# Tuning an antibody Fv against a thioredoxin-like fold

The target is a bacterial thioredoxin-like fold domain-containing protein.

Target sequence: MAQRHIEVFTTGCPGCEPAVNLVHEMAGPNCQVVVRDLRSNGDATAKAAEYGITRVPAVVVDGRVAECCTGAHGPTREGLSAAGVGRC

Starting Fv, numbered sequentially along each chain: VH: EVQLVQSGAEVKKPGSSVKVSCKASGGIFSDYIISWVRQAPGQGLEWMGGYIPRSGVRNYAQKFQGRVTITADESTSTAYMELSSLRSEDTAVYYCAREDLMENEESGSVAYIIDYWGQGTLVTVSS VL: DIQMTQSPSSLSASVGDRVTITCRASQSIYGDLNWYQQKPGKAPKLLIYDASTLQSGVPSRFSGSGSGTDFTLTISSLQPEDFATYYCQQNLRLPYTFGQGTKLEIK

A model of the two together, with the target as the first chain:
Amino acid sequence: MAQRHIEVFTTGCPGCEPAVNLVHEMAGPNCQVVVRDLRSNGDATAKAAEYGITRVPAVVVDGRVAECCTGAHGPTREGLSAAGVGRC
Amino acid sequence: EVQLVQSGAEVKKPGSSVKVSCKASGGIFSDYIISWVRQAPGQGLEWMGGYIPRSGVRNYAQKFQGRVTITADESTSTAYMELSSLRSEDTAVYYCAREDLMENEESGSVAYIIDYWGQGTLVTVSS
Amino acid sequence: DIQMTQSPSSLSASVGDRVTITCRASQSIYGDLNWYQQKPGKAPKLLIYDASTLQSGVPSRFSGSGSGTDFTLTISSLQPEDFATYYCQQNLRLPYTFGQGTKLEIK
Repeated sequence: MAQRHIEVFTTGCPGCEPAVNLVHEMAGPNCQVVVRDLRSNGDATAKAAEYGITRVPAVVVDGRVAECCTGAHGPTREGLSAAGVGRC
Repeated sequence: EVQLVQSGAEVKKPGSSVKVSCKASGGIFSDYIISWVRQAPGQGLEWMGGYIPRSGVRNYAQKFQGRVTITADESTSTAYMELSSLRSEDTAVYYCAREDLMENEESGSVAYIIDYWGQGTLVTVSS
Repeated sequence: DIQMTQSPSSLSASVGDRVTITCRASQSIYGDLNWYQQKPGKAPKLLIYDASTLQSGVPSRFSGSGSGTDFTLTISSLQPEDFATYYCQQNLRLPYTFGQGTKLEIK
């Protein structure tokens, strides 16, 4: 199985932490998960801008923003699974 | 206290360029996004693009790609928008606006929201 | 691009009236909808973000509701200072897009 690249964008917000934890739980040790904190550095902000991300938490799988997981609702287990999280 | 103060009105000829400044005060310049929005007389609002000081990244609406350049001088907390190859339909009030991260109380998510606007700069393009 | 359509384009109402303005998105924007008020000769002012959250300093007669594609702005008891044009705006994805505006005139 090809290793997936999963990026989780966060500010440490109350909605962010559950989403980060859920991604880690579903991905397990076999996916490449990178957490990008917009508070911490310009690289995270640059990557968010490249993807057009306007709200966090946000999840990007293999360079594509997970549609389930944009907007005010935040990511769900079903949506992350449909985006390929857990198929590592 | 957040303030965005823009340069004064300009009258331009077709084919020329205009550069509008936007001086921001209040808060740390690198902590927010500066967007540019224009409004033609009697018309609605149109987002042109945005600048992210922390990374230096610029996003432009496709309609303006190639004609608009957004820059900033962090030492003076000033953003600039330059529009080239002006036409009469570019006559509009040009606003700079600040986007801040604002929390959704129900979900705990945060989003960039335009919550402060400059006073606007009228650019008139005429022969 | 996500298109935002407001209705009505204009309306007239009396002081004390309840006013409702609607905004429809061409695709689901979940709750990523903001409302702005613009008075003649002035910059827009944020009223409501995330569909229903009042910005600080905005009078409680303003309220917002909706999700998905259909949203409303309500003024429960219209005041003379509410004469303005109102815009909805989505911030789900770039480019940000605004509704065409609703001009509210007070009789």

All structures and binding outcomes here are computed predictions, not measurements.

## CDR-H2 and the region around target T54

The first mutant makes two heavy-chain swaps, H:S55A and H:D115A (H: and L: mark the antibody's chains; target residues have no prefix). H:S55, in CDR-H2, rests against G42, T45 and A46 on a target helix, while H:D115, in CDR-H3, has no lasting contact.

The mutant ranks better and becomes the template for further swaps. H:A55 keeps T45 and A46, and H:A115 stays off the target. A methyl group may suit this helix face better than a hydroxyl, though either swap could be responsible.

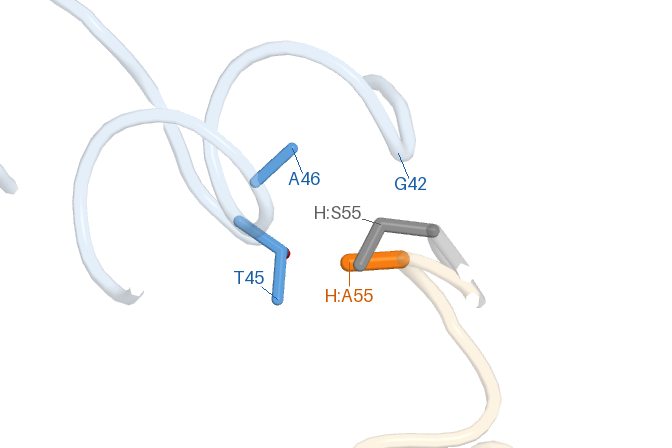
H:S55A beside G42, T45 and A46, with the old side chain gray, the new one orange and target residues blue. Dashes in these pictures mark polar contacts in a single prediction; a bond that most other predictions lack is treated as absent in the text.

Next come H:Y112L in CDR-H3 and L:T53S in CDR-L2. H:Y112 forms a backbone-to-backbone hydrogen bond with T54; L:T53 has no regular partner.

The ranking is about the same, so the template stays. Leucine preserves the bond, which needs no particular side chain and may explain the tolerance. Nearby, L:L94 slips off T54.

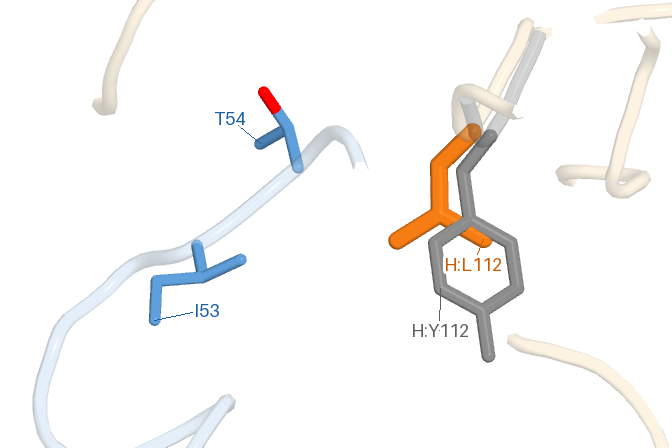
H:Y112L with target residues I53 and T54.

The third mutant combines H:I52L and H:A55Q in CDR-H2 with H:L101H in CDR-H3. H:I52 leans on A49, H:A55 covers T45 and A46, and H:L101 grazes T11.

The modelled interaction gets much weaker. H:L52 and H:H101 find no stable contact, H:Q55 keeps only T45, and H:V57 loses A46. Reshaped or longer side chains probably spoil the close fit against the helix, although the histidine may contribute.

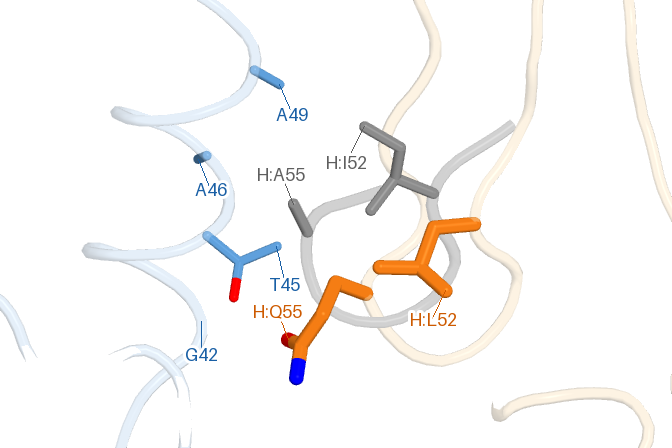
H:A55Q and H:I52L facing G42, T45, A46 and A49.

H:Y112L returns, now with L:G31M in CDR-L1. The tyrosine holds T54 through its backbone, and the glycine just brushes A72 and H73.

This pair ranks roughly level with the template and is not kept. The T54 bond survives and methionine settles against A72, but L:D32 loses its hydrogen bond to the A72 backbone and L:L94 again leaves T54. The gain and losses may cancel.

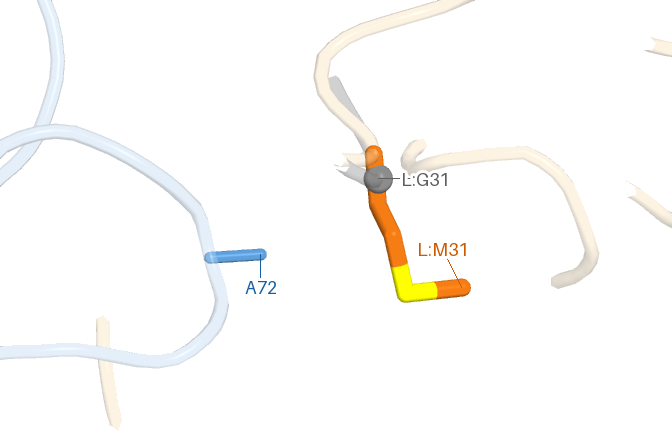
L:G31M next to target A72.

Another mutant pairs H:A111Q in CDR-H3 with L:Y96H in CDR-L3. The alanine lies against R55, the tyrosine against T54.

It underperforms in silico. Glutamine touches and hydrogen-bonds to T54 and R55, yet histidine lets go of the target and H:Y112 loses its backbone bond to T54. The bonds from L:Y30 to E67 and L:D32 to A72 also disappear. Making room for glutamine may cost more than its own bonds repay.

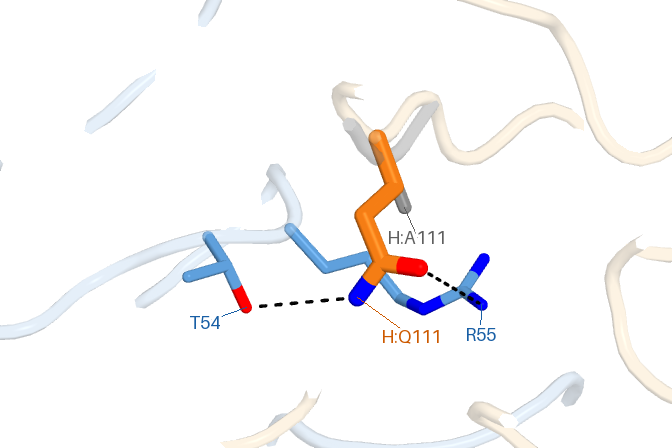
H:A111Q with target T54 and R55.

## CDR-H3 and its neighbouring loops

H:S109I and H:V110S change adjacent CDR-H3 residues. H:S109 sits against R55 and hydrogen-bonds to it and to the A72 backbone. H:V110 touches T11 and C13 while pairing its backbone with that of V56.

The mutant ranks far worse, and the antibody can no longer be placed reliably on the target. There are no new contacts to read, but the loop plausibly needs its original pattern of a small polar residue followed by a hydrophobic one.

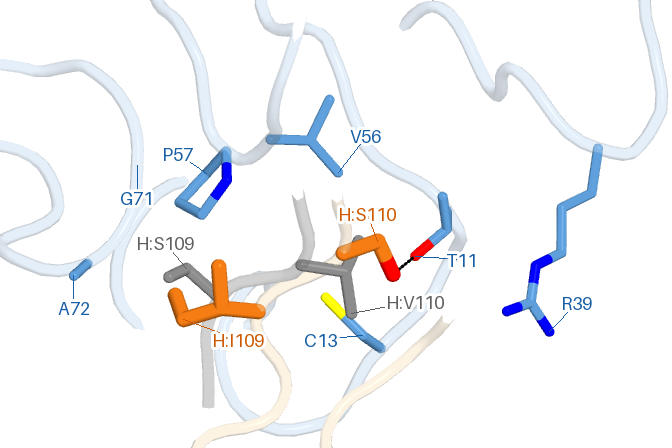
H:S109I and H:V110S with target residues including T11, C13, V56 and A72.

The seventh mutant carries H:R54L in CDR-H2, H:S107H in CDR-H3 and L:Y96E. H:R54 contacts T45, H:S107 hydrogen-bonds to the A72 backbone and touches H73, and L:Y96 meets T54.

Here the modelled interaction gets weaker. Leucine retains T45, histidine lies on A72 without the serine's bond, and glutamate finds no steady partner. The missing bond or the new negative charge could be at fault.

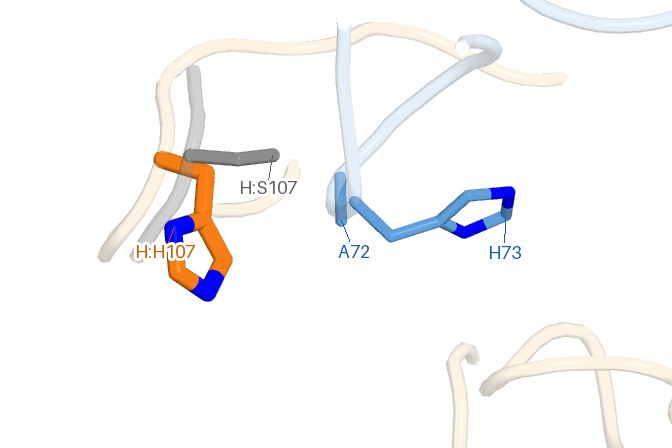
H:S107H beside target A72 and H73.

H:N59T, L:G31P and L:Y96I follow. H:N59, in CDR-H2, skims A49, L:G31 skims A72 and H73, and L:Y96 rests on T54.

The ranking hardly moves, and the template is retained. Proline and H:S107 now press on A72, the threonine and isoleucine make no lasting contact, and L:Y30 and L:D32 lose their bonds to the target backbone. The tyrosine's contact with T54 appears dispensable, at least in this combination.

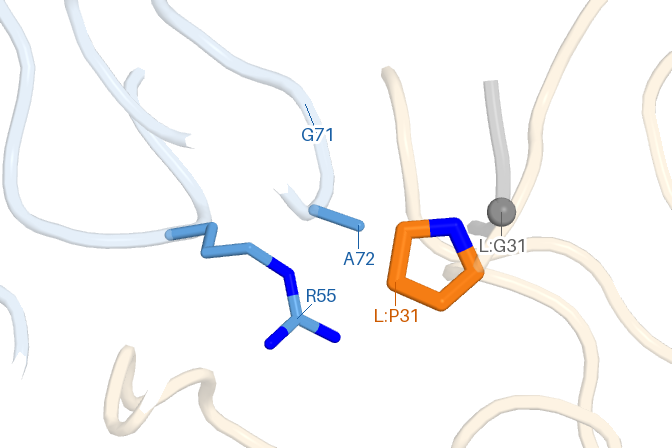
L:G31P near target R55, G71 and A72.

The ninth mutant brings together H:R58A in CDR-H2, H:Y112L and L:Y96R. H:R58 does not engage the target, whereas the tyrosines meet T54, H:Y112 by its backbone bond and L:Y96 by packing.

It performs about as well as the template in silico and is not carried forward. Leucine keeps the bond, H:A58 stays clear and L:R96 only grazes T54. H:N59 gains A49 and L:L94 gains G52, perhaps offsetting the departure of H:V57 from A46 and A49.

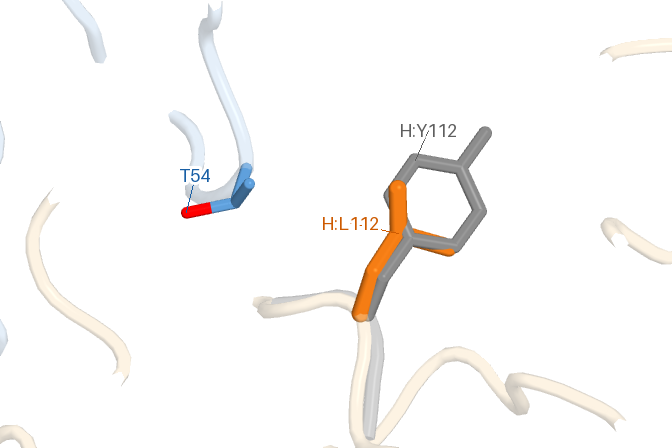
H:Y112L beside target T54.

H:S107D, H:S109A and H:V110L all fall within CDR-H3. The serines hydrogen-bond to the A72 backbone, H:S109 also holds R55, and the valine contacts T11, C13 and the V56 backbone.

This mutant underperforms by a wide margin in silico, with no trustworthy arrangement of the complex. Alanine lacks the bonding hydroxyl, aspartate adds charge and leucine needs more room than valine. Any of these might unseat the loop.

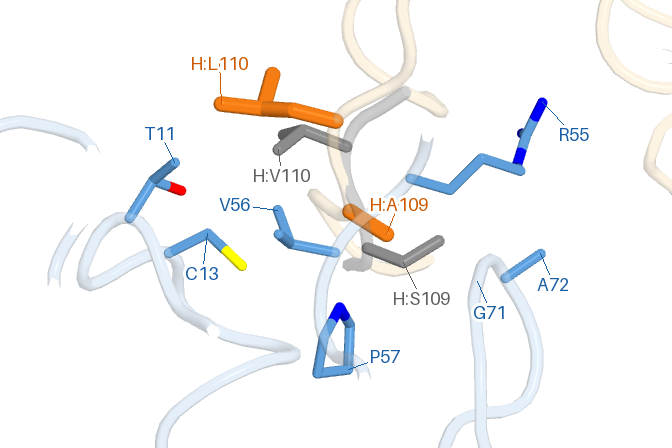
H:V110L and H:S109A with target residues including C13, R55, V56 and A72.

H:S107D is then tried with H:G108F and, in CDR-L2, L:D50Y. H:S107 contacts A72 and H73, H:G108 pairs its backbone with that of G15, and L:D50 forms a salt bridge with R55.

The result ranks far worse, and the predicted placement is too uncertain to interpret. Phenylalanine may not fit where glycine approaches so closely, and tyrosine cannot replace the acid's charge. H:S107D, shared with the previous mutant, is also a suspect.

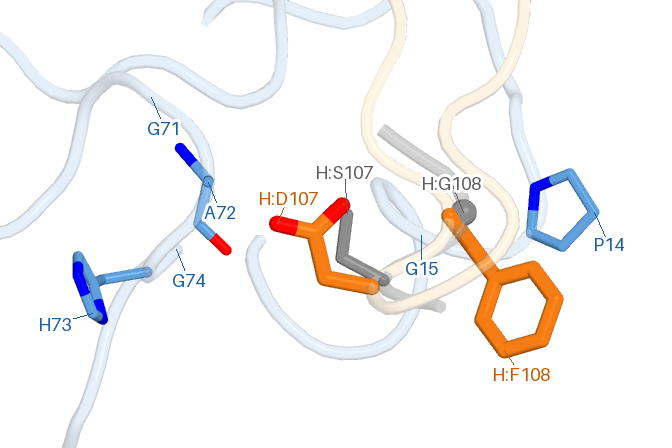
H:G108F and H:S107D with target P14, G15 and G71 through G74.

## The target's T45 helix, T54 and R55

H:I52G and L:D50G replace the isoleucine that leans on A49 and the aspartate that pairs with R55.

The modelled interaction weakens. Neither glycine holds the target. H:S109 shifts from R55 to G71, H:S107 trades its A72 hydrogen bond for simple contact, and H:V110 adds packing against V56. The aspartate may help position R55 for CDR-H3, though its removal cannot be separated from the lost helix contact.

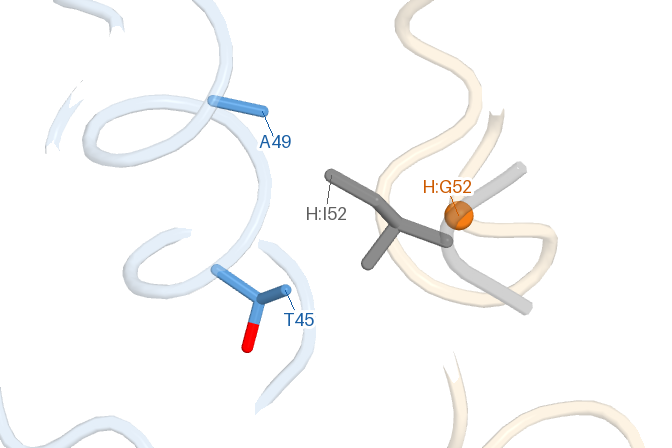
H:I52G opposite target T45 and A49.

The next swaps are H:R54Y, H:A55T and, in CDR-L3, L:N91D. H:R54 touches T45, H:A55 touches T45 and A46, and the backbone of L:N91 hydrogen-bonds to T54.

Together they rank far worse. L:D91 turns to R55 with a backbone bond and a salt bridge, while H:S109 and H:S107 lose their hydrogen bonds to R55 and A72 respectively. H:Y54 scarcely reaches T45, H:T55 keeps only T45, and H:V57 loses A46. The added acid may disturb the network around R55, and threonine, like glutamine earlier, may crowd the helix.

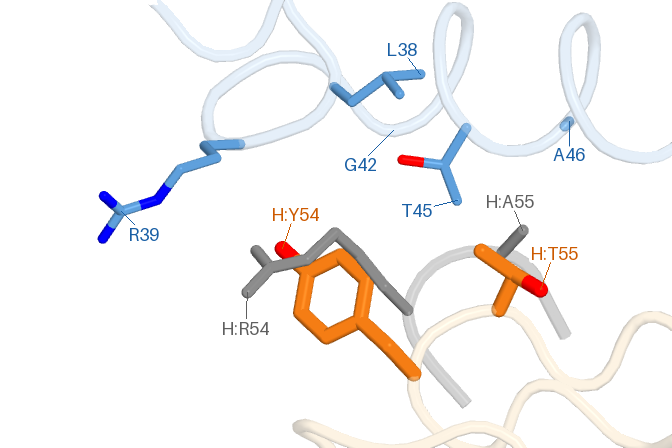
H:A55T and H:R54Y with target L38, R39, G42, T45 and A46.

H:L101S now joins H:Y112L and L:Y96R. In the template, H:L101 lightly touches T11 and the tyrosines meet T54.

This mutant outperforms the template in silico and replaces it. H:L112 keeps the backbone bond and also nestles against T54, L:R96 brushes T54, and H:S101 stays off the target. L:L92 gains E67 and L:L94 gains G52, although the bonds from L:Y30 to E67 and L:L92 to T54 go.

The ninth mutant shares the tyrosine swaps without gaining, so the difference lies in adding H:L101S, keeping H:R58, or both. Serine may let CDR-H3 settle differently, but its contacts offer no explanation.

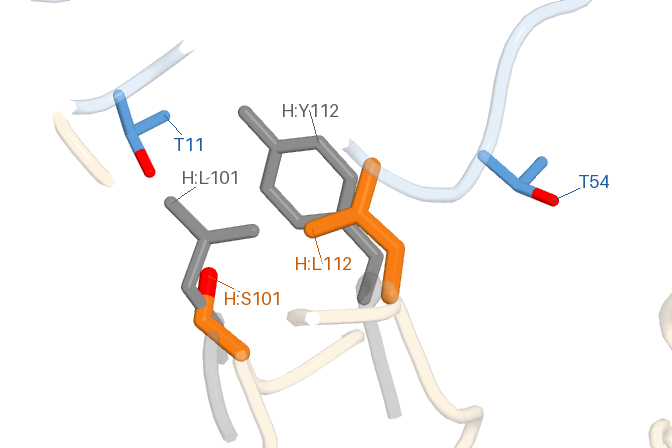
H:Y112L and H:L101S with target T11 and T54.

On this template, H:A111G and L:D50E alter the alanine lying against R55 and the aspartate salt-bridged to it.

The modelled interaction gets far weaker. Glutamate keeps the salt bridge and adds packing on R55, while glycine makes only glancing contact with T54 and R55. These modest changes do not account for so large a drop; possibly R55 needs the methyl's support or the shorter acid's geometry.

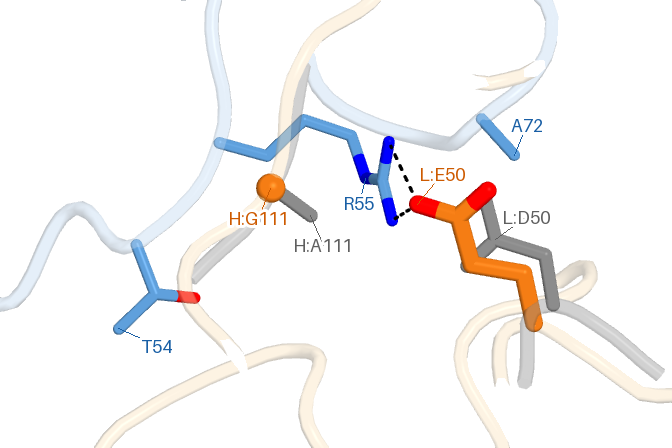
L:D50E and H:A111G around target T54, R55 and A72.

## The whole interface

The best design is the fourteenth mutant, which ranks far better than the start and carries H:S55A, H:L101S, H:Y112L, H:D115A and L:Y96R.

Its sequence: VH: EVQLVQSGAEVKKPGSSVKVSCKASGGIFSDYIISWVRQAPGQGLEWMGGYIPRAGVRNYAQKFQGRVTITADESTSTAYMELSSLRSEDTAVYYCAREDSMENEESGSVALIIAYWGQGTLVTVSS VL: DIQMTQSPSSLSASVGDRVTITCRASQSIYGDLNWYQQKPGKAPKLLIYDASTLQSGVPSRFSGSGSGTDFTLTISSLQPEDFATYYCQQNLRLPRTFGQGTKLEIK

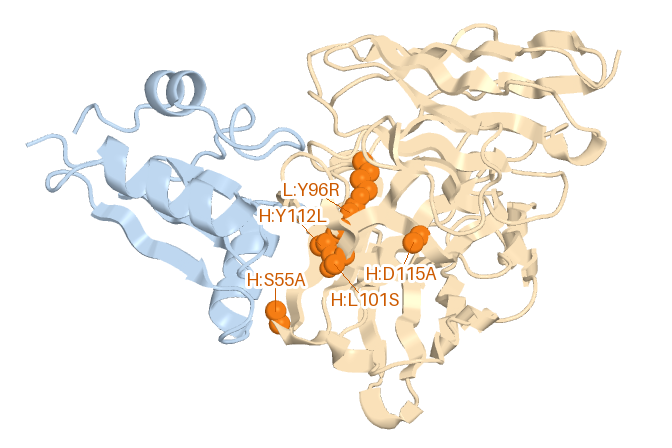
The final complex, with the target pale blue, the binder pale orange and side chains that differ from the start as orange spheres.

The predictions favor a CDR-H3 that pairs backbone to backbone with the target: H:G108 with G15, H:V110 with V56 and H:L112 with T54. They favor small side chains along this stretch, namely serines at H:107 and H:109 for hydrogen bonding, glycine at H:108, valine at H:110 against C13 and alanine at H:111. H:112 accepts tyrosine or leucine.

Around R55, the preferred acids are L:D32 and L:D50, while L:R93 pairs with E67. Against the helix, compact nonpolar H:I52, H:A55 and H:V57 fare best. L:31 and L:96 allow more variety, though mutants with histidine or glutamate at L:96 rank worse.

Because the swaps come in groups, advice on any one position is an inference. Still, the predictions argue against adding bulk at H:55 or from H:107 to H:111, replacing L:D50, or placing another acid beside R55 at the expense of its existing hydrogen bonding.